Mutations in a minibinder against a Bacillota 8-oxo-dGTP diphosphatase

The starting design is a 66-residue minibinder modelled with two of its strands lying along the target, an 8-oxo-dGTP diphosphatase from Bacillota. All structures and binding effects described here are computed rather than measured.

Target sequence: MAKKIEVAIGILTNPEGKLLVGRRMSDPYAGKWEMPGGKVEDGETVLQALRREFKEEGGVELSEIYRWTRIESEERILHLFRVFSEQEFVPKIYEAHDYVAHDSLLTLDWIETNRDFVKDLSEILARDRKIGHIRFNPKSLEELRDTLDYLANSLKSRGMFRRISCILHSDALLFPMNKSLRERVETLHHQGVEFYAPLNIDIGLPPYIIKMRKEVTHV

Starting binder: MDRDLILENIEKIIGEDFTIFNATFFELDTGNLLVIIAAEKDGKTYTQEFEVNPKGEPEFIVERRV

Computed backbone of the complex, before any changes:
Amino acid sequence: MAKKIEVAIGILTNPEGKLLVGRRMSDPYAGKWEMPGGKVEDGETVLQALRREFKEEGGVELSEIYRWTRIESEERILHLFRVFSEQEFVPKIYEAHDYVAHDSLLTLDWIETNRDFVKDLSEILARDRKIGHIRFNPKSLEELRDTLDYLANSLKSRGMFRRISCILHSDALLFPMNKSLRERVETLHHQGVEFYAPLNIDIGLPPYIIKMRKEVTHV
Amino acid sequence: MDRDLILENIEKIIGEDFTIFNATFFELDTGNLLVIIAAEKDGKTYTQEFEVNPKGEPEFIVERRV
Repeated sequence: MAKKIEVAIGILTNPEGKLLVGRRMSDPYAGKWEMPGGKVEDGETVLQALRREFKEEGGVELSEIYRWTRIESEERILHLFRVFSEQEFVPKIYEAHDYVAHDSLLTLDWIETNRDFVKDLSEILARDRKIGHIRFNPKSLEELRDTLDYLANSLKSRGMFRRISCILHSDALLFPMNKSLRERVETLHHQGVEFYAPLNIDIGLPPYIIKMRKEVTHV
Repeated sequence: MDRDLILENIEKIIGEDFTIFNATFFELDTGNLLVIIAAEKDGKTYTQEFEVNPKGEPEFIVERRV
């Protein structure tokens, strides 16, 4: 029974936001461009493979790893991660390497398996596109405060590539928020967090709080 | 959800070289959890985030070295 080959691929950018690419030295794709990575070996996780390949191919340890997407074909599963390192990547296996701006990616002669996602990658690297949505639904005022604390810390990092929203707990809306809580919500709203009122709350909402629509629940 | 089962499944994803020392769980509107892990590897601290379905099956989202 044949198992699909799993491959871990890293999307590494420099401080200017340009993508690291390498020109293959070895056949079958000598002269074509790719991103660093390699096959997942027996007994290792996909994440372990990703870290090992970056150490072997560029001598770097990764400081941040973000799941981007998974591309499955008949013979392979490609696991793509956005990655960052505090160390400089020193190529050990490429005949040439370059850092390419997001709007120039399509000019490269990519290995065939990469071509299908390079356009999407260009858009993500331009910071025009979020690659997911997380909506928090805290079940108490305490959980709401914990959620707001987490968001305040997470939005400080460059790695927040997801659309973020939070449903405010009904007690925060039915009874006036204290000044501290209101200020935290307003600050996060101005930083891009979408705040929603739960269903059946219909009075006196600040303009930056979005009223949830009733879902269509019947098939 | 069984939090001990969730942490066991997360350990299988991050690998045996990490030691988890804190976990925080957030409710999502989908019925899934967002689970934030603090872990140590080789004397360094990492945070890791997983989305966990109602069966306790985690999906890796992000890892950061603190």

The binder's fourth strand, E59 to R65, pairs with the target's S63 to R67. Binder F60 rests among target L47, I65 and F81, and binder E63 forms a salt bridge with target R51. At a second patch, the backbone of binder E27 and D29 hydrogen-bonds to target N137 and R135, while binder F26 lies against target F136, D146, T147 and Y150. Each design mutates the parent, the best binder so far.

The E49Q/R65L variant is predicted to lose much of its affinity. In the parent, binder E49 hydrogen-bonds to target Y150, and binder R65 forms salt bridges with target E61 and E86. Leucine cannot replace those charge pairs, but the variant has no reliable pose, so the cause is uncertain.

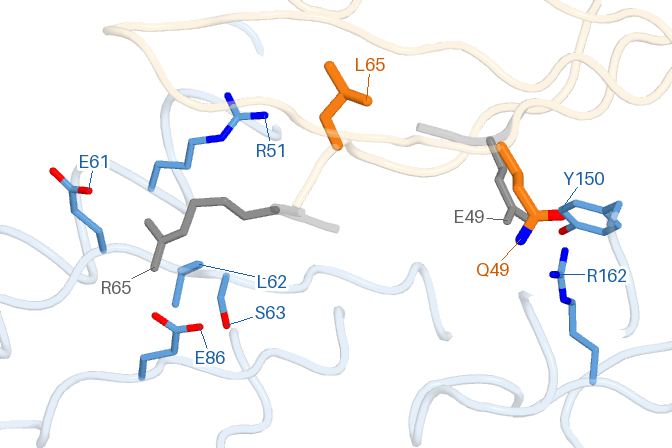
R65L and E49Q laid onto the parent's pose near target E61, E86 and Y150, with old side chains gray, new ones orange and target residues blue. Dashes in these pictures mark polar contacts in a single prediction; some don't hold up in repeat predictions, and the text doesn't count them.

The computed effect of E27P with K41P is favorable. Proline 27 keeps the backbone bond to target N137, contacts target E143 instead of K139, and may stiffen this stretch. K41P removes a loop lysine from beside target R51, plausibly relieving repulsion. Binder L33 and V35 also take over from L34 and I36 at the target's F136/Y150 surface. Neither mutation can be credited alone, and both are carried forward.

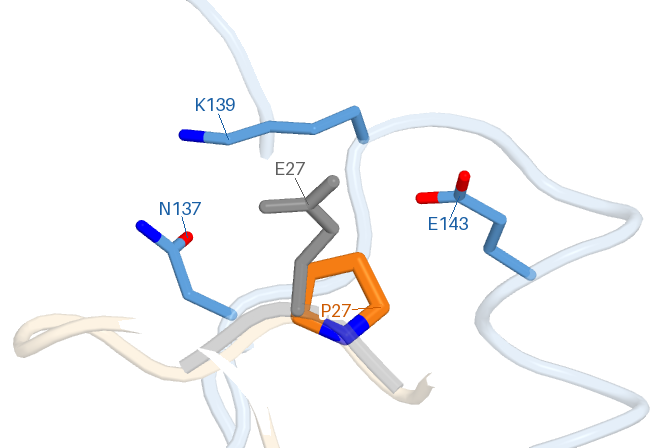
E27P beside target N137, K139 and E143.

The N9D/E51V variant is expected to bind far more weakly than its parent. Binder position 9, in the helix, stays off the target, while V51 in the third strand only grazes target I134. Binder L34 and I36 displace L33 and V35 again, which may matter, although the mutations' own contacts explain little.

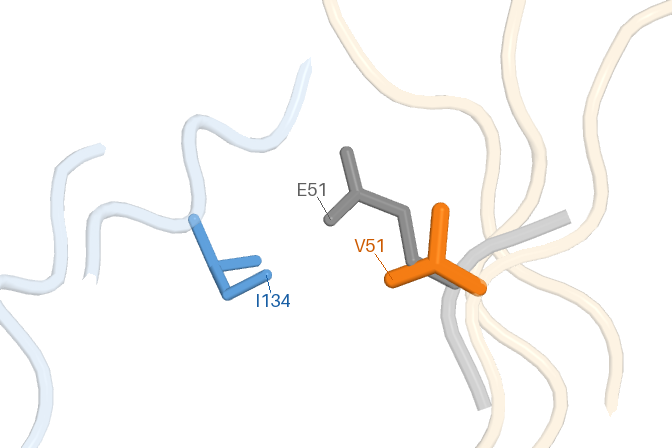
E51V near target I134.

The N9D/E11K/L34V/I37L variant gains predicted affinity and becomes the parent. None of these helix and second-strand positions touches the target steadily, before or after, and binder E40 loses a salt bridge to target R51. The contacts do not explain the gain, which might arise within the binder's fold. N9D's presence here suggests that E51V caused the preceding loss.

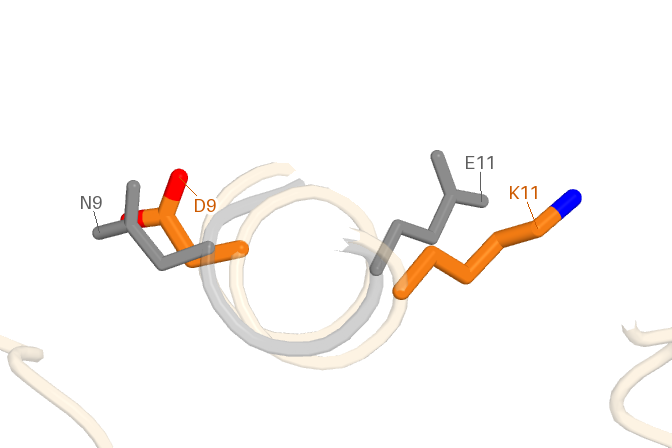
N9D and E11K, with no target residue close enough to draw.

The modelled effect of F18I, F26L, V62W and E63Q together is detrimental. Binder loop position 18 loses a marginal contact with target R51, and the smaller L26 no longer reaches target T147. W62 keeps target Y66 and adds E64 and R158, but leaves M160. Q63 reduces the salt bridge with target R51 to a hydrogen bond. Any of these could contribute.

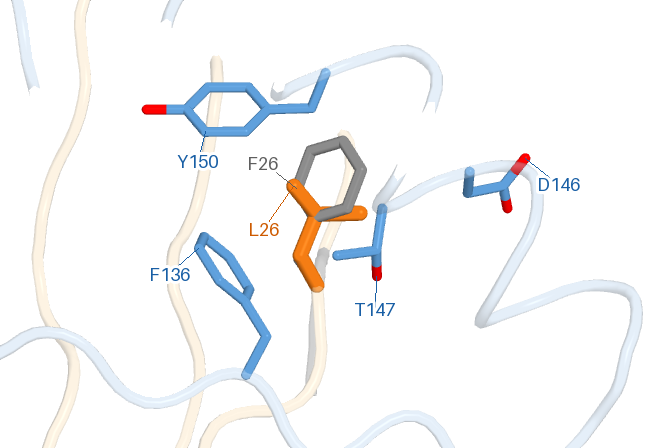
F26L against target F136, D146, T147 and Y150.

The P27S/V62L variant will presumably bind on par with its parent, which is retained. Binder S27 preserves the backbone bond to target N137 and adds hydrogen bonds to E143. L62 covers target Y66 and M160 as valine does, so a slightly larger aliphatic group appears to fit.

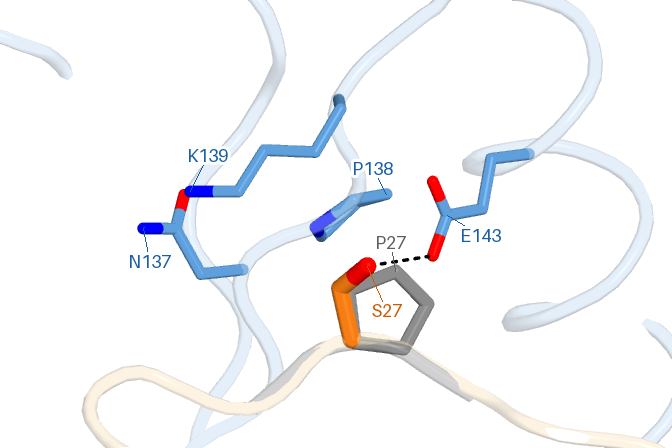
P27S beside target N137, K139 and E143.

The I13V/E40M/E49M/R64H variant loses affinity in the prediction. Binder V13 keeps its backbone bond to target T45, and position 40 gives up a faint contact with target R51. M49 leaves target Y150 for S157 and F161. H64 hydrogen-bonds to target S157 but lacks arginine's bonds to Y66, S154 and the G159 backbone. These lost polar contacts are a plausible cause.

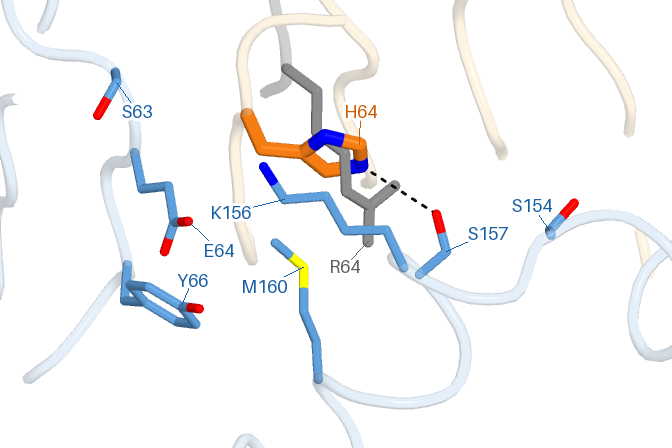
R64H among target Y66, S154, S157 and M160.

The predicted effect of K12Q, P27F, F60V and R64H is strongly detrimental. No dependable pose emerges, so only the old contacts offer clues. Binder K12 merely brushes target T45, whereas P27 meets target N137 and E143, and R64 holds the network just described. Valine is probably too small to replace F60 among target L47, I65 and F81, but that mutation is not isolated.

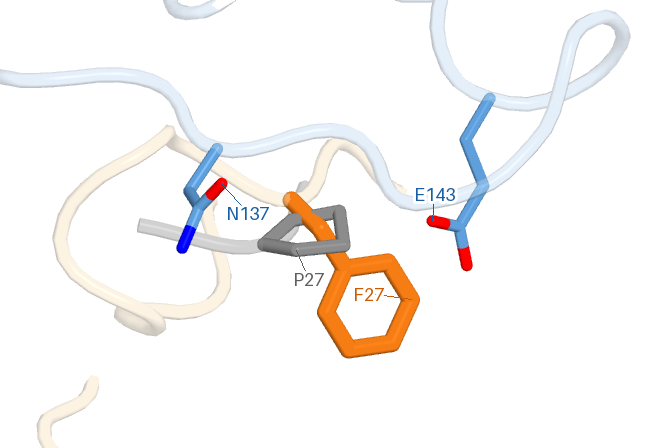
P27F laid onto the parent's pose beside target N137 and E143.

The K12E/D17A/E49P/E63A variant should, by prediction, bind much more weakly than its parent. It docks differently, and binder positions 12 and 17 lose light contacts with target T45 and Q48. P49 moves from target Y150 to Y66 and M160, while A63 loses both target R51 and the backbone pairing with target I65. Proline lacks an amide hydrogen and may also disturb the binder's third strand.

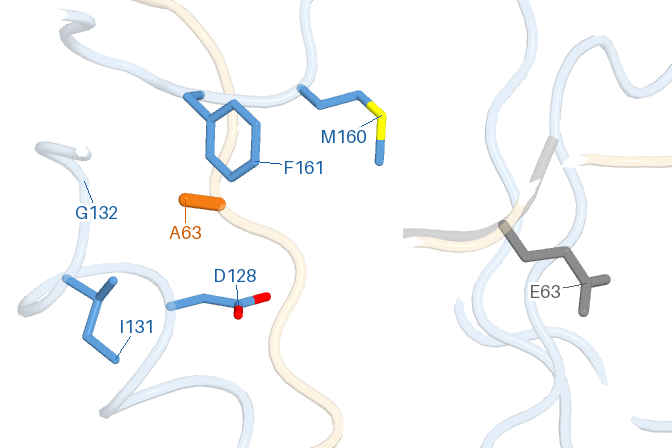
E63A, with the old binder laid onto the new pose, near target D128, M160 and F161.

The D17F/D29S/E40D/E63K variant suffers a large loss of computed affinity. Binder F17 and D40 lack their predecessors' slight contacts, and S29 keeps only the backbone bond to target R135, without the salt bridge. K63 has no steady contact at all. Repulsion is a reasonable suspect, since lysine replaces the acidic partner of target R51.

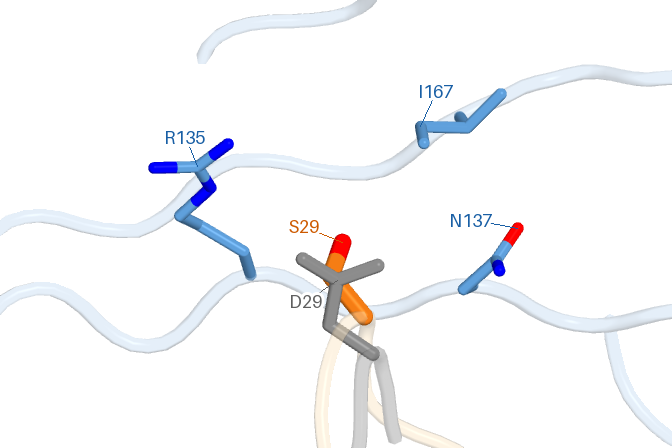
D29S near target R135, N137 and I167.

The modelled effect of D29Q with K44N is neutral, and the parent stays. Binder Q29 keeps the backbone bond to target R135 and trades the salt bridge for contacts with N137 and I167. N44, in the third strand, only skims target E61, which lysine paired with. Both salt bridges appear dispensable in this combination.

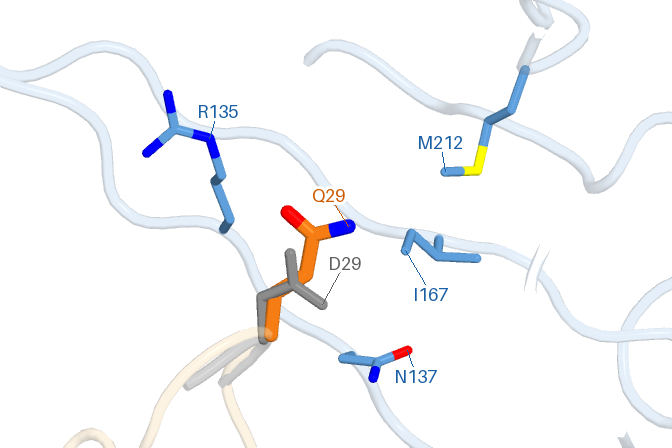
D29Q near target R135, N137 and I167.

The F26E/I61V variant will presumably bind far more weakly than its parent. Binder E26 loses all of the ring's contacts, the pose shifts, and binder P27 lets go of target N137 and E143. V61 still pairs with target R67 but misses M160. F26E seems the likelier cause, since a carboxylate suits neither the target's aromatic F136 and Y150 nor its acidic D146.

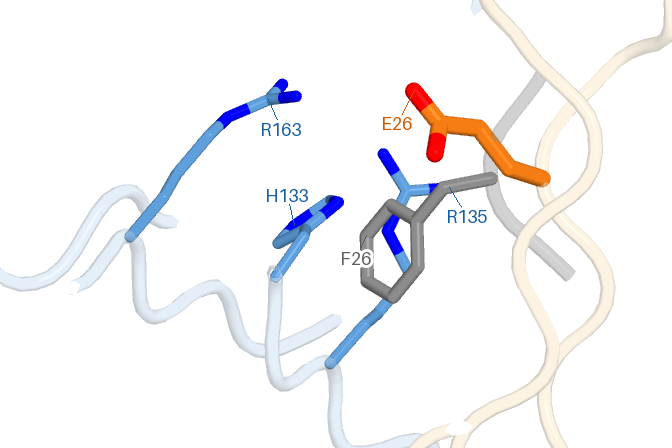
F26E, with the old binder laid onto the new pose, near target H133, R135 and R163.

The I61R/R64K variant is predicted to lose affinity sharply. Binder R61 loses both the backbone pairing with target R67 and the contact with M160, perhaps because this surface is already basic. K64 only grazes target S157. Lysine preserves arginine's charge but not its spread of hydrogen-bond donors, which may be what this site needs.

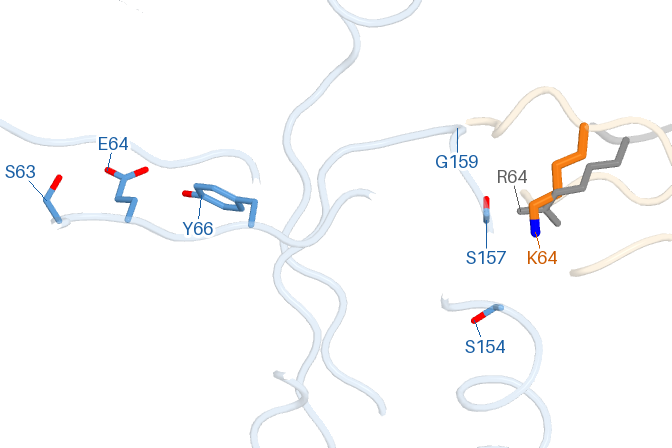
R64K among target Y66, S154, S157 and G159.

The computed effect of V62E with E63F is highly detrimental. In a shifted pose, binder E62 gains hydrogen bonds to target S157 and G159 and a salt bridge with R162, but abandons Y66 and M160. F63 loses target R51 and I65. The new polar contacts apparently cannot make up for the disrupted strand pairing.

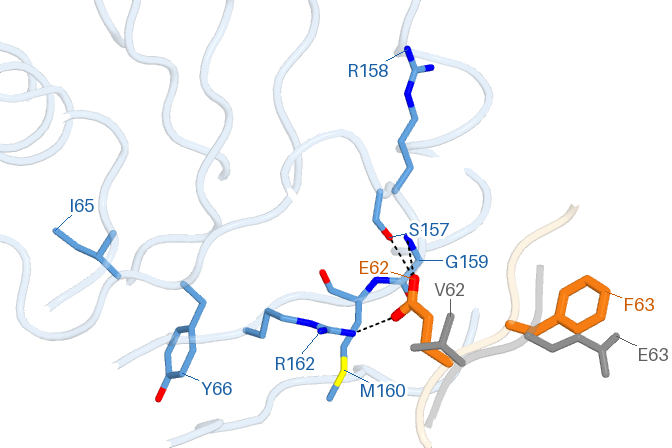
V62E and E63F near target I65, Y66, S157, M160 and R162.

The D29N/E59Q variant is expected to bind about as well as its parent, which remains in place. Binder N29 keeps the backbone bond to target R135 and adds a hydrogen bond to N137. Q59 replaces the salt bridge to target R67 with a hydrogen bond, and binder E40 regains its bridge to target R51. Neutral amides seem adequate at both mutated positions.

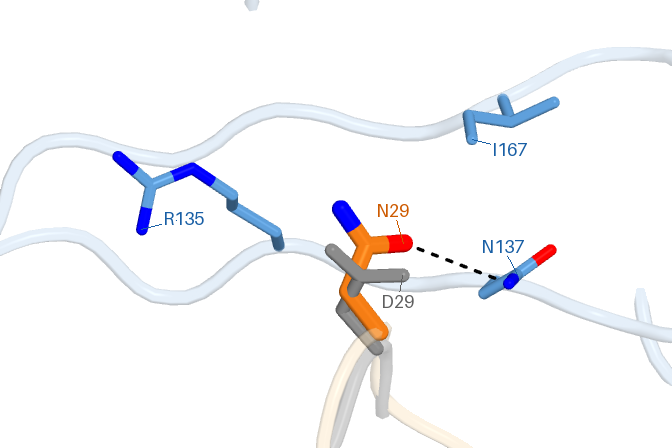
D29N near target R135, N137 and I167.

The best design overall carries N9D, E11K, E27P, L34V, I37L and K41P. Its modelled interface is confident, and it is predicted to bind far better than the start.

Final binder: MDRDLILEDIKKIIGEDFTIFNATFFPLDTGNLVVILAAEPDGKTYTQEFEVNPKGEPEFIVERRV

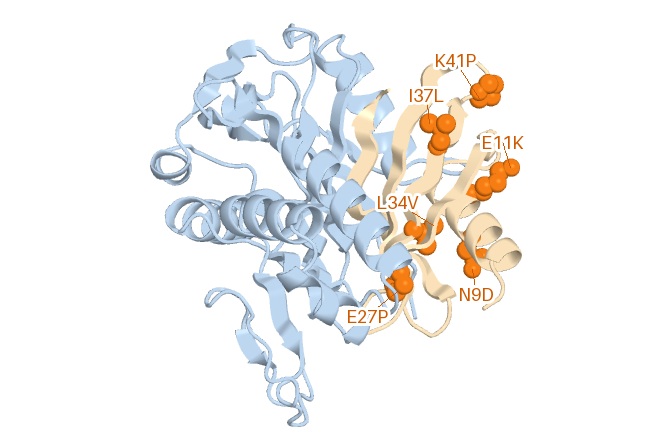
The final complex, with the target pale blue, the binder pale orange and side chains that differ from the start as orange spheres.

The predictions favor a binder that pairs its backbone with target S63 to R67 and with R135 and N137, although every design changes several residues and individual preferences remain inferences. At the first site, they favor aromatic F60 against target L47, I65 and F81, aliphatic residues at binder 61 and 62 against target M160 and Y66, acidic E63 opposite target R51, and R64 for its hydrogen bonds. At the second, they favor F26, L33 and V35 over target F136 and Y150, with binder E49 bonded to the tyrosine. Binder position 27 accepts proline or serine, and positions 29, 44 and 59 tolerate neutral amides. The changes to avoid are charges at binder 26, 61 or 62, proline at 49, shortening R64, removing the acid at 63, and placing positive charge near target R51.